Client: The target is the YfcL protein from Gallaecimonas: MAYQQFLDNIQTQLDDLVVTGSDDDLFASGYLQGHVSLSAGQYELEETEPQVAELKVRVKASLNKAIEAGELNPQDQALVVGLWERVSQ

The starting nanobody is: QVQLQESGGGLVQAGGSLRLSCAASGRTFSTFAVGWFRQAPGKEREFVAAVQLVRGRTYYADSVKGRFTISRDNAKNTVFLQMNSLKPEDTAVYYCAGNNYFFDLTNPEFYAYWGKGTQVTVSS

Consultant: Every structure and binding effect discussed here is a computational prediction rather than a measurement.

Client: Numbering sequentially along each chain, the first variant changes binder valine 54 to asparagine. In CDR2, the valine rests against the target's Leu26 and Phe27. What happens?

Consultant: The substitution is predicted to impair binding, so the starting design remains the current lead. No reliable bound arrangement emerges. A polar amide may be a poor replacement for valine against those hydrophobic residues, at least in this sequence context.

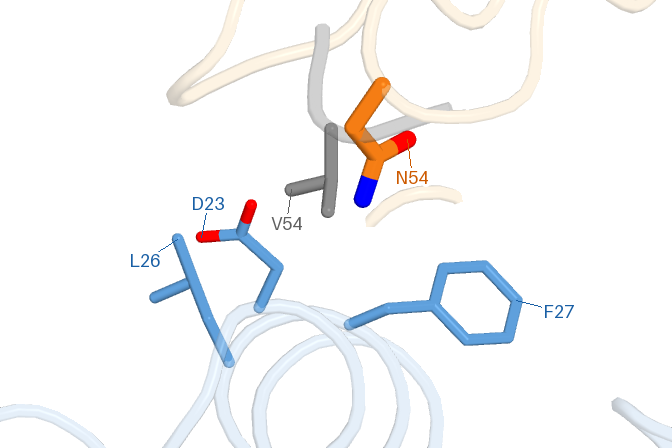
Valine 54 to asparagine near target Asp23, Leu26 and Phe27, with the old side chain gray, the new one orange and target residues blue. Only one of the repeated predictions is pictured each time, with dashes for its possible hydrogen bonds; the text follows the consensus of the predictions, so the two can differ.

Client: What about arginine 57 to threonine in CDR2, together with tyrosine 101 to threonine in CDR3? The arginine forms a salt bridge with target Asp76, and the tyrosine lies against target Gly34.

Consultant: Predicted binding is impaired, and neither is kept. The variant cannot be placed with confidence. Short threonines may fail to reach the target, but the two effects cannot be separated.

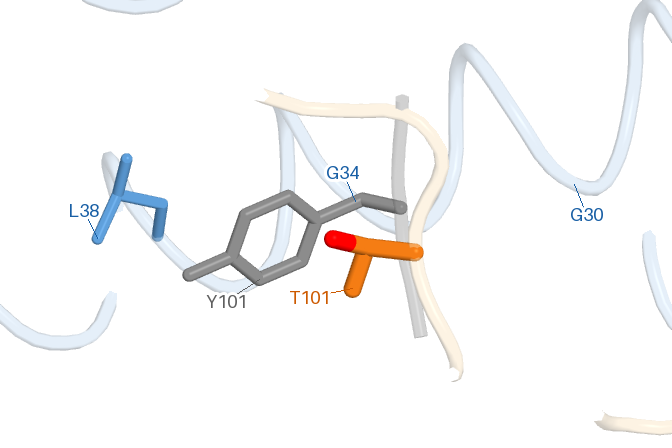
Tyrosine 101 to threonine, with target Gly34 and Leu38.

Client: Suppose the same arginine, with its bridge to target Asp76, is changed alone: arginine 57 to tryptophan.

Consultant: That is predicted to improve binding, and the variant becomes the current lead. Trp57 gives up the salt bridge and settles against target Phe27. Burying a broad aromatic surface probably repays more here than the charge pair does.

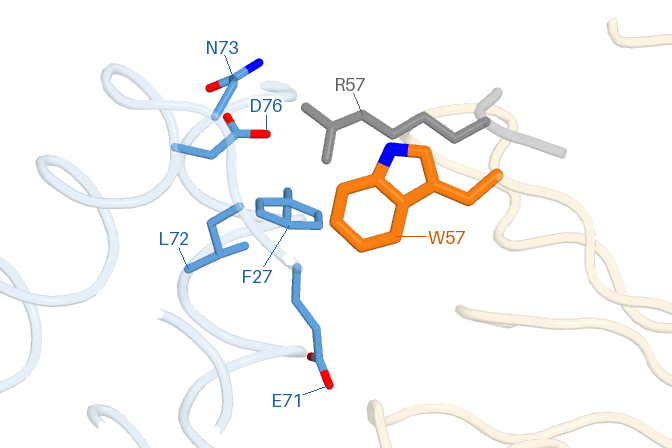
Arginine 57 to tryptophan, with target Phe27, Leu72 and Asp76.

Client: Next come arginine 55 to phenylalanine and tyrosine 101 to serine. Arg55, in CDR2, bridges to target Asp24 and Asp76 and leans on Phe27, while binder Tyr101 now touches target Gln33.

Consultant: Together they are predicted to impair binding severely, so the current lead stands. There is no dependable pose to inspect. Removing a positive charge from between acidic residues is a plausible cause, though losing the tyrosine ring may contribute.

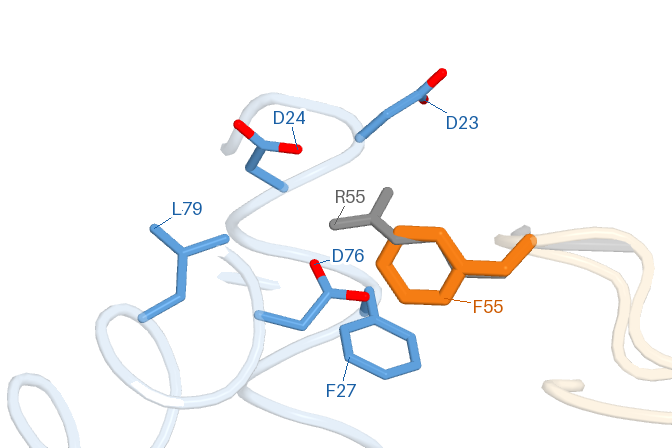
Arginine 55 to phenylalanine, overlaid on the earlier design's pose, with target Asp24, Phe27 and Asp76.

Client: How does glutamine 52 to proline fare? This CDR2 glutamine sits against target Phe27.

Consultant: It greatly impairs modelled binding and is dropped. How the variant would sit is unclear. Proline restricts the backbone and lacks an amide hydrogen, so it may distort CDR2 as well as remove the glutamine's contact.

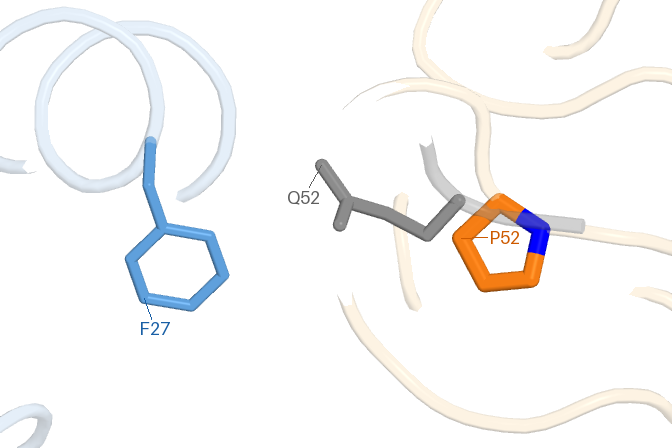
Glutamine 52 to proline beside target Phe27.

Client: And phenylalanine 103 to aspartate, in CDR3? In the current lead, that ring lies over target Gly34.

Consultant: Binding is predicted to stay about the same, and the substitution is not adopted. Asp103 makes no lasting contact with the target, which suggests that the ring it replaces contributes little.

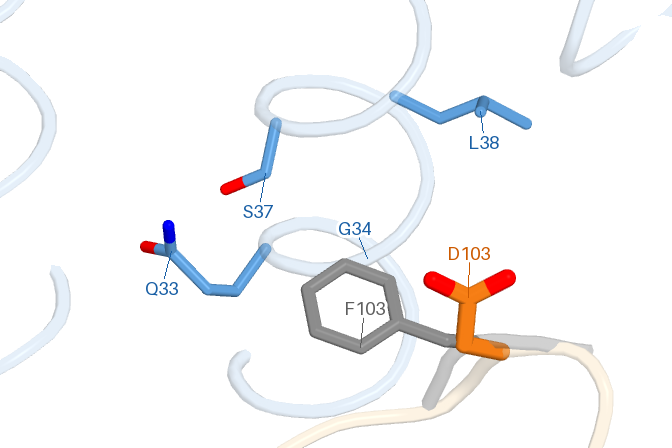
Phenylalanine 103 to aspartate, with target Gly34, Ser37 and Leu38.

Client: What does arginine 55 to serine do alone? Again, the arginine's target partners are Asp24, Asp76 and Phe27.

Consultant: The prediction is a large impairment of binding, so Arg55 stays. No convincing complex emerges, but this time the loss traces to one position. Serine probably lacks both the charge to pair with the aspartates and the length to lie along Phe27.

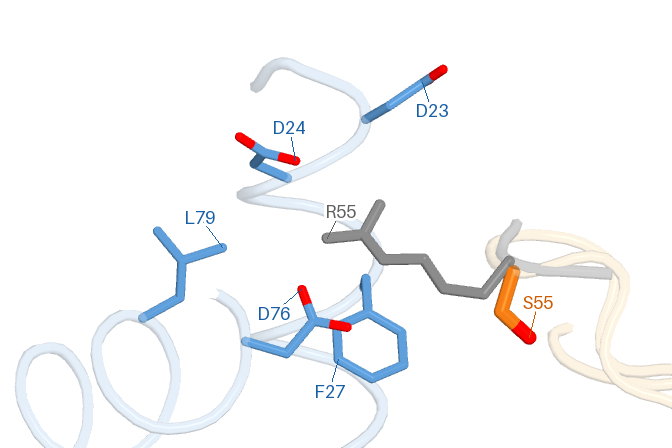
Arginine 55 to serine, superimposed on the earlier design's pose, with target Asp24, Phe27 and Asp76.

Client: Another variant changes phenylalanine 102 to proline, where CDR3 meets target Tyr31.

Consultant: Predicted binding is essentially unchanged, and the current lead keeps Phe102. The proline touches target Tyr31 and Gly34, while binder Tyr101 gains contact with target Ser37. A compact nonpolar ring seems able to stand in for the aromatic one here.

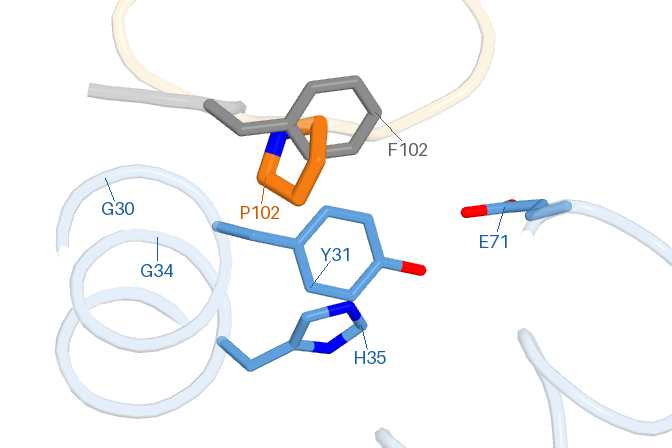
Phenylalanine 102 to proline, with target Tyr31, Gly34 and His35.

Client: What about its neighbour, tyrosine 101 to aspartate? The tyrosine rests on target Gln33.

Consultant: This is predicted to impair binding and is set aside. With the pose uncertain, I can only infer that a short, charged side chain replaces the ring's packing poorly and is costly to strip of water.

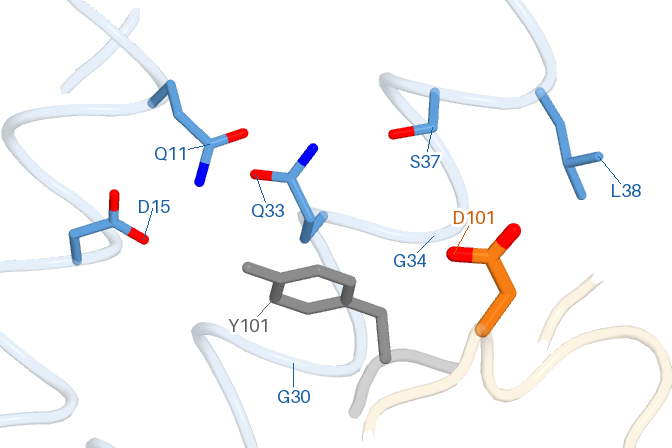
Tyrosine 101 to aspartate, with target Asp15, Gln33 and Ser37.

Client: Valine 54 to asparagine now appears in the design carrying Trp57. Here the valine contacts target Asp23, Leu26 and Phe27.

Consultant: In this setting it is predicted to improve binding, and the variant takes over as the current lead. Asn54 keeps those contacts and adds a hydrogen bond to Asp23. The binder's Arg55 and Lys76 also gain salt bridges to that aspartate, and its Trp57 reaches target Tyr31. The same substitution is unfavorable in the starting design, which differs only at position 57. Perhaps tryptophan seats the loop where the amide can find a partner.

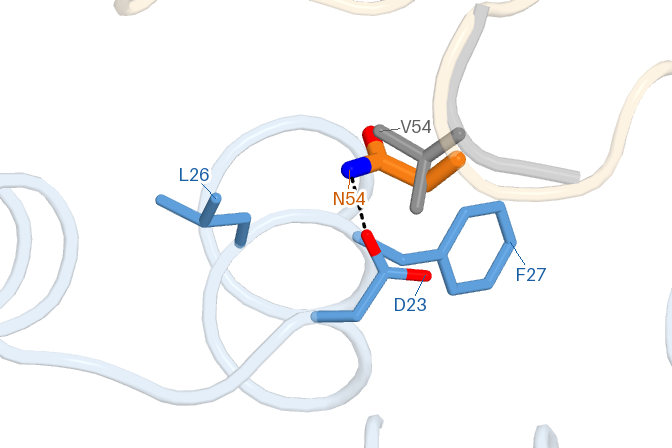
Valine 54 to asparagine, with target Asp23, Leu26 and Phe27.

Client: Then there is serine 30 to arginine in CDR1, paired with phenylalanine 110 to glycine in CDR3. The serine only grazes target Val18, and the phenylalanine just brushes target Leu38.

Consultant: Computed binding improves, and both substitutions enter the current lead. Arg30 forms a salt bridge with target Asp15 and lies against Val18. Gly110 has no persistent target contact, and binder Phe103 loses touch with target Gly34 and Ser37. The new charge pair is an appealing explanation, but neither substitution appears alone, so neither can take the credit.

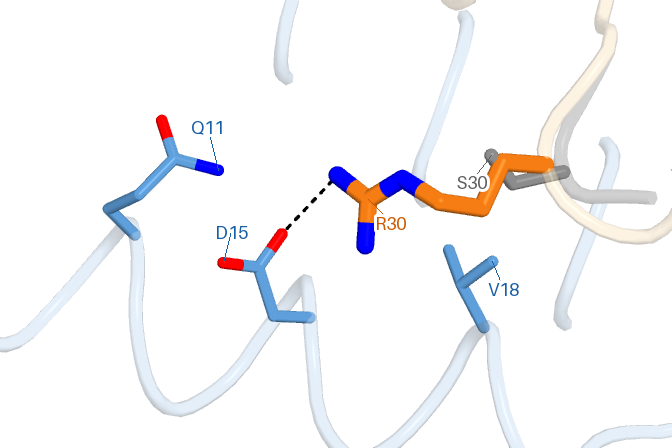
Serine 30 to arginine, with target Gln11, Asp15 and Val18.

Client: What follows from tryptophan 57 to lysine? The tryptophan now nestles against target Phe27, Tyr31 and Leu72.

Consultant: Lysine is predicted to impair binding, so Trp57 is retained. Lys57 finds no stable hold on the target, and binder Arg55 loses its packing against target Asp76. A flexible, charged chain presumably cannot cover this hydrophobic patch as the indole ring does.

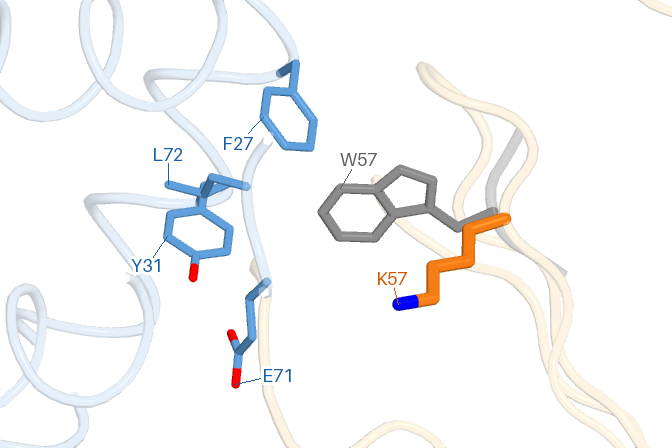
Tryptophan 57 to lysine, with target Phe27, Tyr31 and Leu72.

Client: Consider arginine 30 to tyrosine with phenylalanine 102 to leucine. The arginine engages target Asp15 and Val18. The phenylalanine touches target Tyr31 and His35, and its backbone hydrogen-bonds to that of target Gly30.

Consultant: The pair sharply impairs predicted binding and is discarded. No trustworthy pose shows why. Tyrosine cannot keep the salt bridge, and leucine may fit the target's rings less well. Proline's earlier tolerance at 102 makes the lost charge a suspect, but that involves a different residue in a different lead.

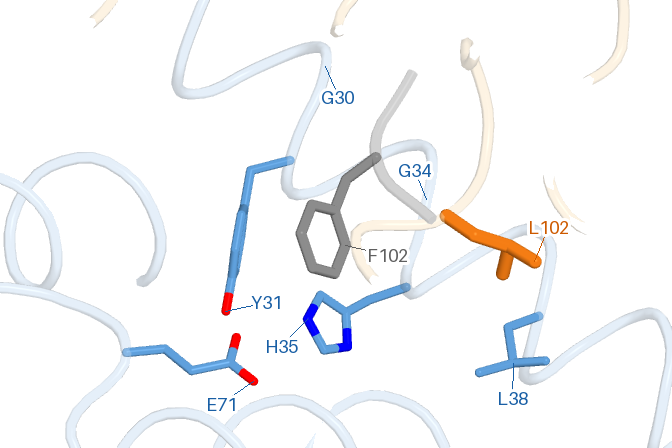
Phenylalanine 102 to leucine, with target Gly30, Tyr31 and His35.

Client: How about phenylalanine 102 to tyrosine plus phenylalanine 103 to arginine? Phe102 has those same contacts, while Phe103 no longer touches the target consistently.

Consultant: Binding is predicted to be heavily impaired, leaving the current lead in place. The bound geometry is unresolved. The added hydroxyl might crowd a snug site, or the arginine might disturb the loop, but the contacts do not settle it.

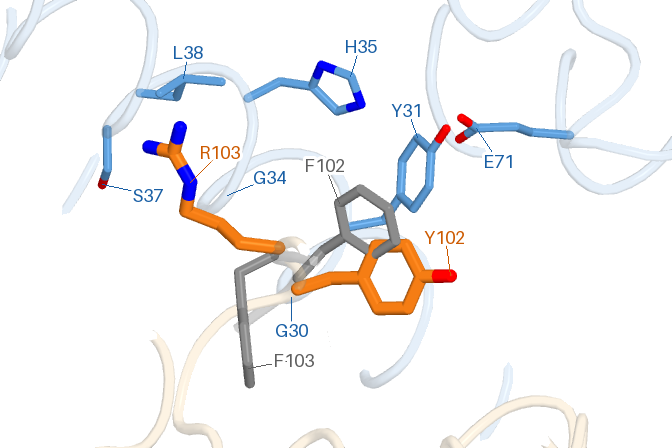
Phenylalanine 102 to tyrosine and phenylalanine 103 to arginine, overlaid on the earlier design's pose, with target Tyr31, Gly34, His35 and Leu38.

Client: And tryptophan 57 to isoleucine, at the patch formed by target Phe27, Tyr31 and Leu72?

Consultant: That is expected to impair binding greatly, and the tryptophan stays. The variant has no well-defined placement. Hydrophobicity alone seems insufficient, since a short, branched side chain lacks tryptophan's reach and flat face.

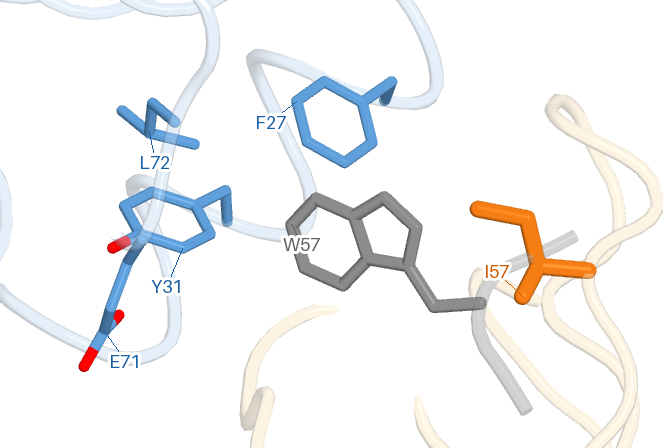
Tryptophan 57 to isoleucine, with target Phe27, Tyr31 and Leu72.

Client: What happens with phenylalanine 32 to serine? This CDR1 ring presses against target Phe27, Gly30 and Tyr31.

Consultant: A large impairment of binding is predicted, so the substitution is rejected. Ser32 makes no sustained contact with the target. Glycine leaves room on a helix surface for a ring to lie close, and a small polar serine probably leaves that space empty.

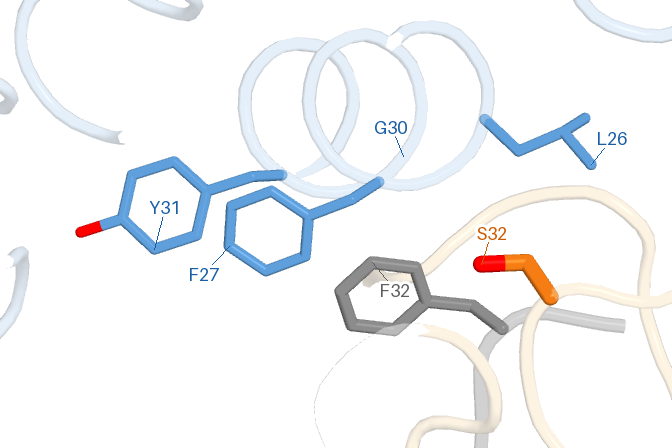
Phenylalanine 32 to serine, with target Phe27, Gly30 and Tyr31.

Client: Which design comes out best overall?

Consultant: The current lead, carrying serine 30 to arginine, valine 54 to asparagine, arginine 57 to tryptophan and phenylalanine 110 to glycine. Its predicted binding is far better than that of the starting design, with moderate confidence in the modelled interface.

Its sequence is: QVQLQESGGGLVQAGGSLRLSCAASGRTFRTFAVGWFRQAPGKEREFVAAVQLNRGWTYYADSVKGRFTISRDNAKNTVFLQMNSLKPEDTAVYYCAGNNYFFDLTNPEGYAYWGKGTQVTVSS

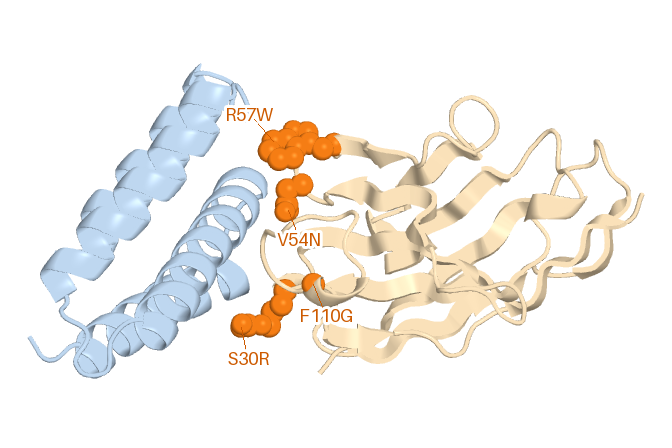
The whole final complex, with the target pale blue, the binder pale orange and side chains that differ from the start as orange spheres.

Client: So what does this target want from a binder?

Consultant: The predictions favor large aromatic side chains over the helical patch at target Phe27, Gly30 and Tyr31, supplied by binder Phe32 and Trp57. Around that patch, they favor partners for the target's acidic residues. Binder Arg55 pairs with Asp24 and Asp76, and binder Asn54 hydrogen-bonds to Asp23, helping only once Trp57 is present. Binder Arg30 pairs with target Asp15, though its benefit is not isolated.

In CDR3, they favor tyrosine over aspartate at 101 and a nonpolar ring at 102, where proline also serves in an earlier lead. The rings at 103 and 110 appear dispensable. They argue against proline at 52, serine at 32, removing the charge at 55 and replacing the tryptophan at 57 with a charged or smaller aliphatic side chain.